# Antibody changes at the surface of a Bacteroidota DUF4019 protein

Target, a DUF4019 domain-containing protein: MKKILLLSLLTFLTHYSYCQSTPESIVAEFFKEYPKGPAKAVETLYATNPWSTRNRDGIEQIKSEVNKLTLDYVGKYHGYEPITKRHAGNSFALHSYLVRYDRQPLRFTFEFYKADDKWIVYAFKFDSNIDDELEESAKLNYFSSEPK

Starting antibody Fv: VH: EVQLQESGPSLVKPSQTLSLTCSVTGDSIDGVFWSWIRKFPGNKLEYMGYIFDARLPSYHPSLKSRISITRDTSKNQHYLQLSSVTTEDTATYYCANNRDLYWGEGTLVTVSA VL: DIVLTQSPATLSVTPGDSVSLSCRASQSVGRSQHWYQQKSHESPRLLIKYGTTRVSGIPSRFSGSGSGTDFTLSINSVETEDFGMYFCQQDHSQIDTFGGGTKLEIK

Predicted structure:
Amino acid sequence: MKKILLLSLLTFLTHYSYCQSTPESIVAEFFKEYPKGPAKAVETLYATNPWSTRNRDGIEQIKSEVNKLTLDYVGKYHGYEPITKRHAGNSFALHSYLVRYDRQPLRFTFEFYKADDKWIVYAFKFDSNIDDELEESAKLNYFSSEPK
Amino acid sequence: EVQLQESGPSLVKPSQTLSLTCSVTGDSIDGVFWSWIRKFPGNKLEYMGYIFDARLPSYHPSLKSRISITRDTSKNQHYLQLSSVTTEDTATYYCANNRDLYWGEGTLVTVSA
Amino acid sequence: DIVLTQSPATLSVTPGDSVSLSCRASQSVGRSQHWYQQKSHESPRLLIKYGTTRVSGIPSRFSGSGSGTDFTLSINSVETEDFGMYFCQQDHSQIDTFGGGTKLEIK
């Protein structure tokens, strides 16, 4: 009995160690839940950070905003793909994603913090400024393109 | 210190198009949901629709055939057009943002022959 | 659409009375419910956001409580400037909805 219980506990602890949270894993879980309920996905995202409840109004605002991204407004959700990853040292990360809908893309931006050994969500937002930024970027690289 | 100001004609004839402008100062209209709301005589409020940085709006289903919400980022303005108006469209019209839950001062539009 | 039912429709009181205004949602809106005051010829003024958070500059005699489907705005010791219309709003769903309002008037 005690040997079987100990082995079960060790198996549980080993599986727990192999399931470390990373920024990428947190994002993957968010987008797995997103099409089932966008506001709930945001709630679960911020549940990774026990300090986030000190800004409950900000969380409720973003939940309300994602609920407006309806089938009638942006069309069907088709998934996500990375745009860029930035970091400050090894403990603060910004990951942005292109989120594809029938009508248009949006950019979802996640910020993560690791005070000790666990990544938590620091911030989440979205915007539609990708086209303007690409047009501006194209102007900056206009004369720097290699000959074809 | 966001400020919202509705402007446009106060009298519109039946069957014409009602056109209103919301001018925003103290913040950019990018990255925020902007709404139009109207208050009928008798104090009933109707959420008409919204626009976000996406170039397409969302509308209340009862207005979908007659309403247009658009924006001009360079002027920091967004617009409401309501076509084929009747006397039942007489109301005070407000623009609002969903971030600060803040409403403009409103403008009374009367639809009368 | 989520229907918000405000009660009572009219509340007649004397300054100094304490009152409670009710807003009931036809389905849960979580904490995405807000209270506004509107006086004649003025725009709506946000009093309470997200069910319970009093907005900066709003007197402490105003308070909000509730979540889910049942929300209450309380005014402790009504002042003469408090008379007017009170509206609740939900922004949980795609289309925001408003209650029919409660008129607070002098007895």

The site combines a helical stretch around Asp57 to Lys68 with Tyr73 and strand residues Phe126 and Asp127. The heavy chain (HC) initially covers Lys68, Tyr73 and the strand, while the light chain (LC) follows the helix. Numbering is sequential along each chain, and residues without HC or LC belong to the target. All structures and effects come from computation, not experiment.

## Mutant 1

Changing LC aspartate 91 to asparagine and LC histidine 92 to phenylalanine greatly increases predicted affinity. LC Asn91 keeps only its backbone hydrogen bond to Ser64, while the LC Phe92 backbone gains one to Asn67. Shedding a charge may also make burial easier. Both changes are kept.

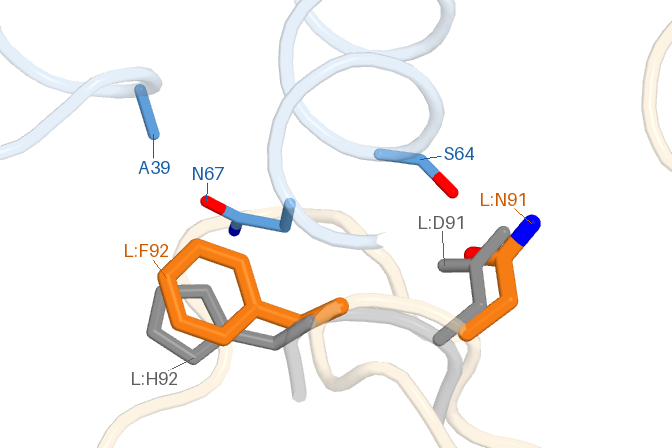
LC Asn91 and Phe92 near Ser64 and Asn67, with old side chains gray, new ones orange and target residues blue. Here and below, any dashes link polar atoms that lie close in one sampled model; the text counts only contacts that most of the models share.

## Mutant 2

HC aspartate 30 to lysine with LC phenylalanine 92 to tyrosine leaves predicted affinity about level. HC Lys30 pairs with Asp132 and LC Tyr92 reaches Ala39, but HC Asp53 loses its bond to Ser128, perhaps offsetting them. Neither is kept.

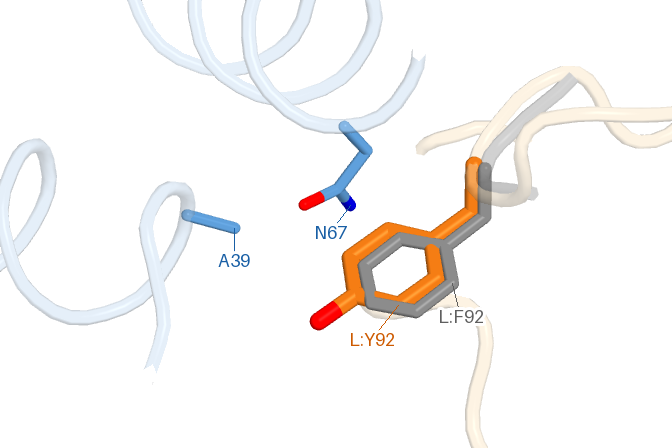
LC phenylalanine 92 to tyrosine, with Ala39 and Asn67.

## Mutant 3

HC proline 57 to alanine, HC serine 58 to alanine and LC glycine 30 to aspartate give a better predicted binder. The HC contacts with Tyr73 hardly change. LC Asp30 adds a salt bridge to Lys63, which may outweigh repulsion from nearby Glu60. All three carry forward.

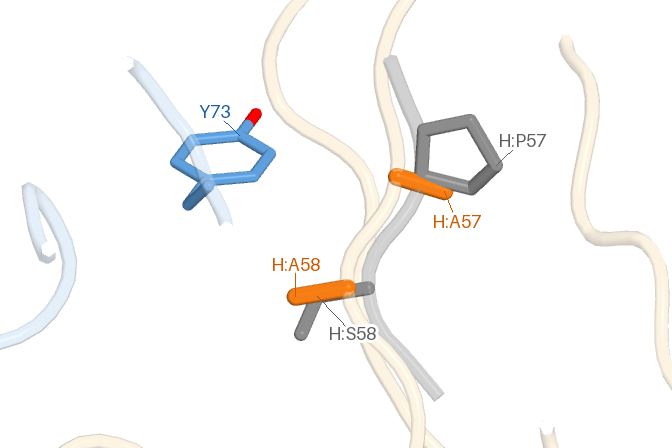
The changes to HC Ala57 and Ala58, with Tyr73.

## Mutant 4

With HC alanine 57 to proline and HC arginine 99 to serine, predicted affinity decreases sharply. HC Ser99 trades packing on Gln61 for a hydrogen bond to Glu65. HC Pro57 still only grazes Tyr73, so any harm from it may be a backbone constraint. Both are dropped.

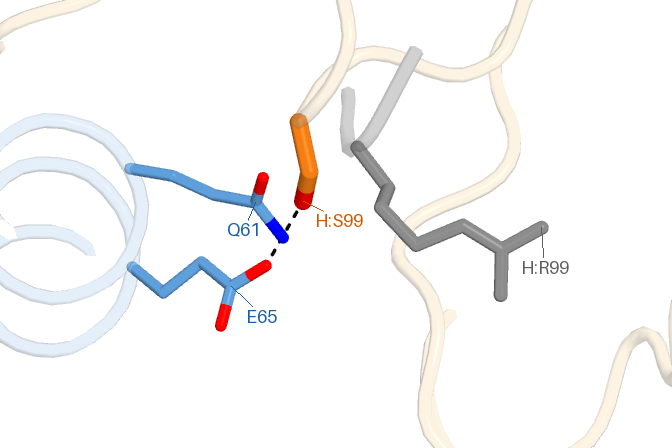
HC arginine 99 to serine, with Gln61 and Glu65.

## Mutant 5

HC aspartate 53 to glutamate, alanine 57 to leucine and alanine 58 to glycine, plus LC aspartate 96 to threonine, are predicted to diminish binding. HC Glu53 approaches the like-charged Asp127, HC Gly58 loosens against Tyr73, and LC Thr96 forfeits the Lys68 salt bridge. Any could contribute, and none is kept.

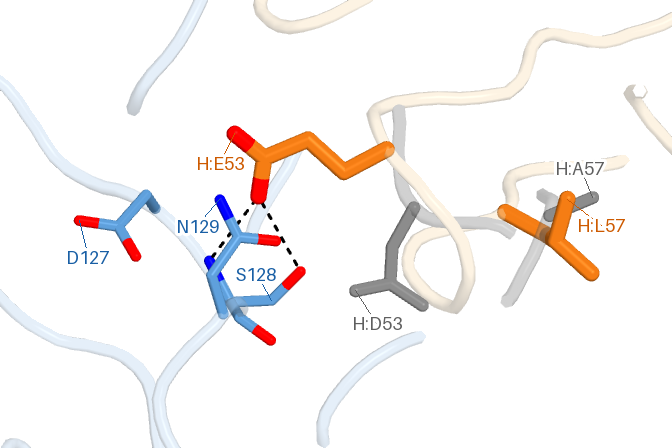
The changes to HC Glu53 and Leu57 near Asp127 and Ser128, with the old binder overlaid on the new pose.

## Mutant 6

Four HC changes, valine 32 to threonine, alanine 54 to aspartate, asparagine 98 to aspartate and arginine 99 to serine, are predicted to boost binding. The first two make no steady contact. HC Asp98 exchanges a Ser64 hydrogen bond for a Lys68 salt bridge, and HC Ser99 bonds to Gln61 and Glu65. That serine, also in mutant 4, is evidently tolerable in this setting. All four stay.

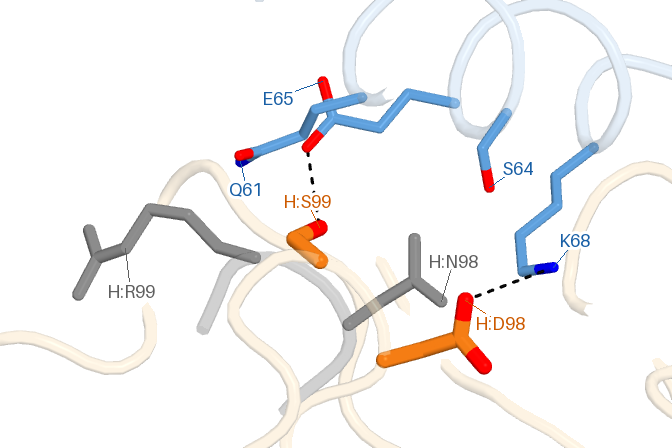
The changes to HC Asp98 and Ser99, with Gln61, Ser64, Glu65 and Lys68.

## Mutant 7

HC phenylalanine 52 to histidine with LC threonine 53 to glycine makes a much poorer predicted binder than the best design so far. The smaller, more polar HC ring largely loses its packing on Phe126 and Asp127, while LC Gly53 has no hydroxyl to offer Asp57. Both are discarded.

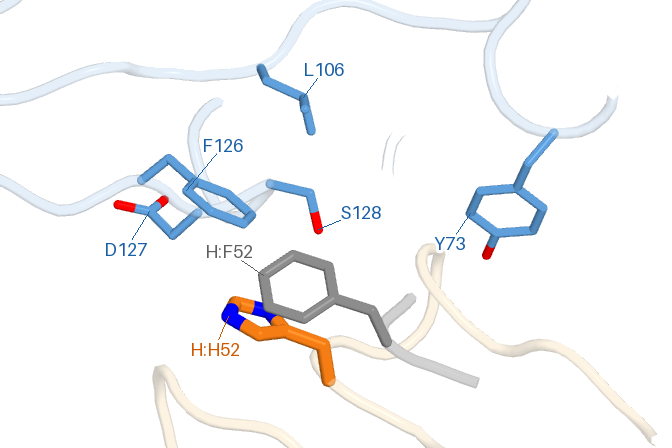
HC phenylalanine 52 to histidine, with Tyr73, Phe126 and Asp127.

## Mutant 8

Predicted affinity decreases steeply with HC phenylalanine 52 to arginine and HC leucine 56 to tyrosine. The pose shifts: HC Arg52 leaves Phe126 for Tyr73, and HC Tyr56 leaves Arg103 for Asp72. Their new hydrogen bonds apparently cannot replace the lost packing, and neither change stays.

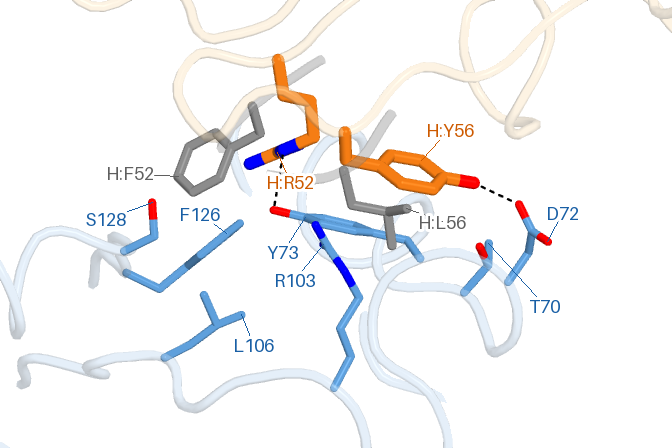
The changes to HC Arg52 and Tyr56, with Asp72, Tyr73, Arg103 and Phe126.

## Mutant 9

HC tyrosine 50 to aspartate, aspartate 53 to histidine and alanine 57 to glycine, with LC phenylalanine 92 to isoleucine, yield a poorer predicted binder. HC His53 gains a bond to Asp131, but HC Arg55 loses its salt bridge there. Removing two aromatic rings also sacrifices packing on Lys68, Tyr73 and Ala39, a plausible cost. The set is dropped.

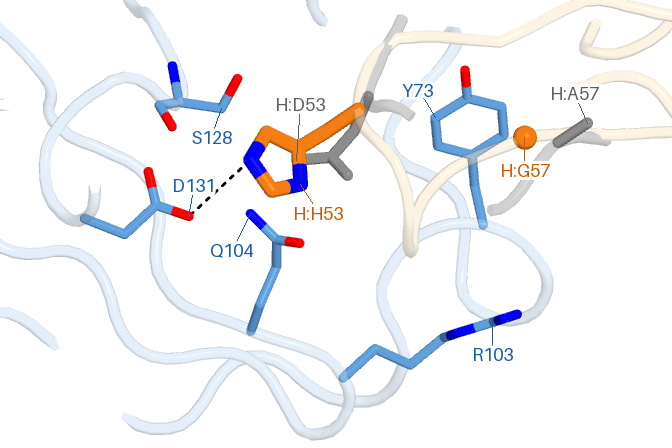
The changes to HC His53 and Gly57, with Tyr73, Gln104, Ser128 and Asp131.

## Mutant 10

On changing HC aspartate 53 to serine and LC glutamine 94 to alanine, predicted affinity increases. HC Ser53 keeps the Gln104 bond and replaces Ser128 contacts with a backbone bond to Tyr73. LC Ala94 gives up Thr70 and packs against Lys68. Smaller side chains may let these loops settle closer. Both are retained.

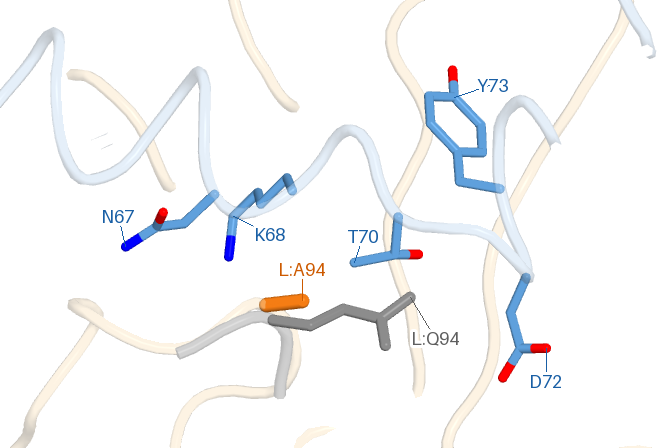
LC glutamine 94 to alanine, with Lys68 and Thr70.

## Mutant 11

HC phenylalanine 52 to leucine with LC alanine 94 to glutamine is predicted to diminish binding. LC Gln94 bonds to Thr70 and Asp72 but stops packing on Lys68. HC Leu52 still meets Phe126 yet no longer packs on Tyr73 or Asp127, suggesting that a broad ring fits better. Neither carries forward.

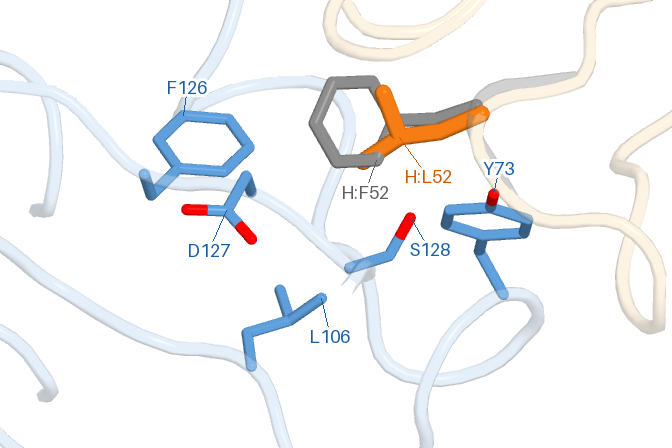
HC phenylalanine 52 to leucine, with Tyr73, Phe126 and Asp127.

## Mutant 12

HC aspartate 30 to lysine and LC aspartate 30 to serine barely alter predicted affinity. HC Lys30 swaps an Asn129 hydrogen bond for an Asp132 salt bridge. LC Ser30 replaces its salt bridge and nearby repulsion with hydrogen bonds to Lys63 and Glu60. The best design so far stands.

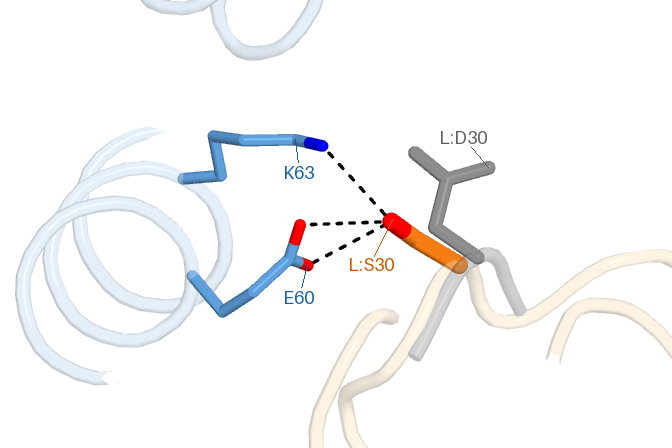
LC aspartate 30 to serine, with Glu60 and Lys63.

## Mutant 13

HC alanine 57 to proline, LC asparagine 91 to aspartate and LC alanine 94 to glycine produce a far poorer predicted binder. LC Asp91 preserves the Ser64 bonds, and LC Gly94 gains a backbone bond to Asn67 while losing Lys68 packing. These contacts hardly explain so large a drop; the restored charge or proline may matter. All are dropped.

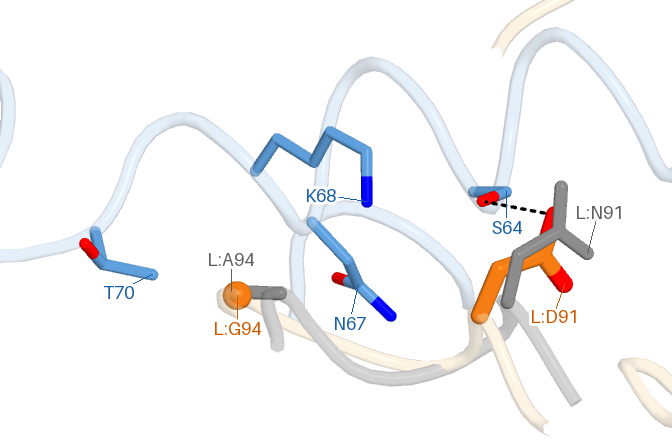
The changes to LC Asp91 and Gly94, with Ser64, Asn67 and Lys68.

## Mutant 14

HC serine 53 to leucine, alanine 57 to methionine and aspartate 98 to glycine are predicted to diminish binding severely. HC Leu53 adds packing but cannot hydrogen bond to Gln104 through its side chain. Salt bridges from HC 98 to Lys68 and HC Arg55 to Asp131 vanish, probably outweighing that packing. None is kept.

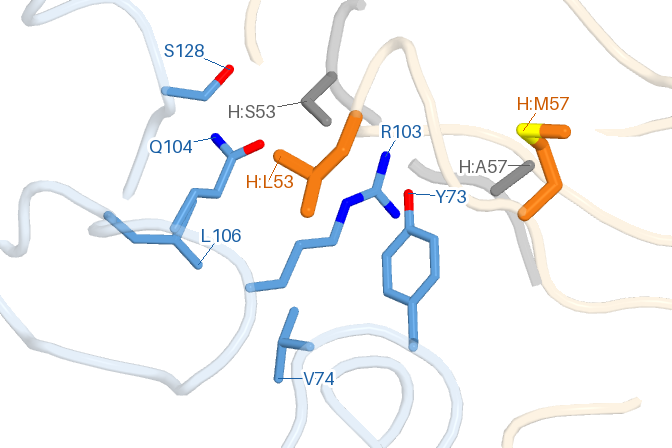
The changes to HC Leu53 and Met57, with Tyr73, Arg103 and Gln104.

## Mutant 15

With HC tyrosine 50 to tryptophan and LC tyrosine 50 to serine, predicted affinity decreases. HC Trp50 still lies against Lys68 but loses the bond to its backbone and the Tyr73 packing. LC Ser50, seemingly too short to span the helix, keeps only Glu60 and loses Asp57 and Gln61. Both are discarded.

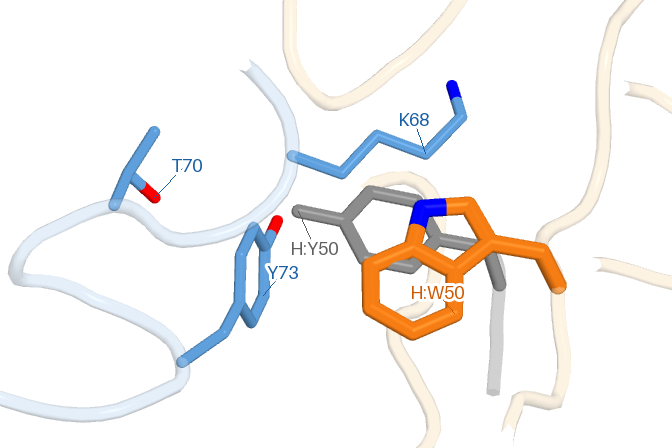
HC tyrosine 50 to tryptophan, with Lys68 and Tyr73.

## What this target wants

The best design overall is mutant 10, which also carries the changes from mutants 1, 3 and 6. It is a far better predicted binder than the start, with a confidently modelled interface.

Final sequence: VH: EVQLQESGPSLVKPSQTLSLTCSVTGDSIDGTFWSWIRKFPGNKLEYMGYIFSDRLAAYHPSLKSRISITRDTSKNQHYLQLSSVTTEDTATYYCANDSDLYWGEGTLVTVSA VL: DIVLTQSPATLSVTPGDSVSLSCRASQSVDRSQHWYQQKSHESPRLLIKYGTTRVSGIPSRFSGSGSGTDFTLSINSVETEDFGMYFCQQNFSAIDTFGGGTKLEIK

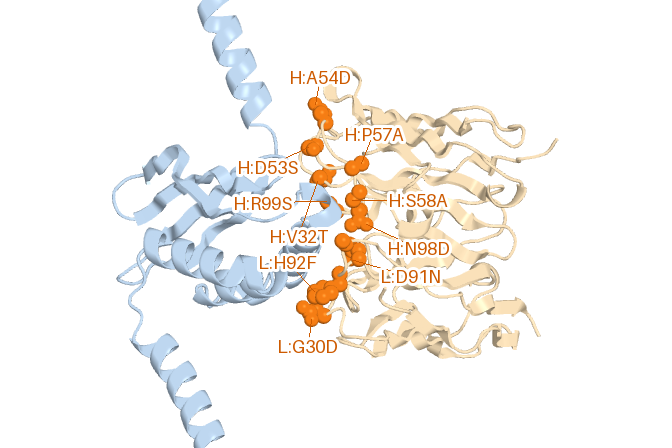
The final complex, with the target pale blue, the binder pale orange and changed side chains as orange spheres.

Changes always came in groups, so individual preferences are inferences. The predictions favor aromatic packing: HC Phe52 across Tyr73 and Phe126, HC Tyr50 on Lys68 and Tyr73, LC Tyr50 along the helix, and LC Phe92 or tyrosine by Ala39. They also favor acidic HC Asp98 and LC Asp96 around Lys68, neutral LC Asn91 at Ser64, and small residues at HC 53, HC 57 and LC 94.

Position 30 on either chain appears tolerant. The predictions argue against replacing HC Phe52, restoring proline at HC 57, or removing either acidic partner of Lys68, even when new contacts form elsewhere.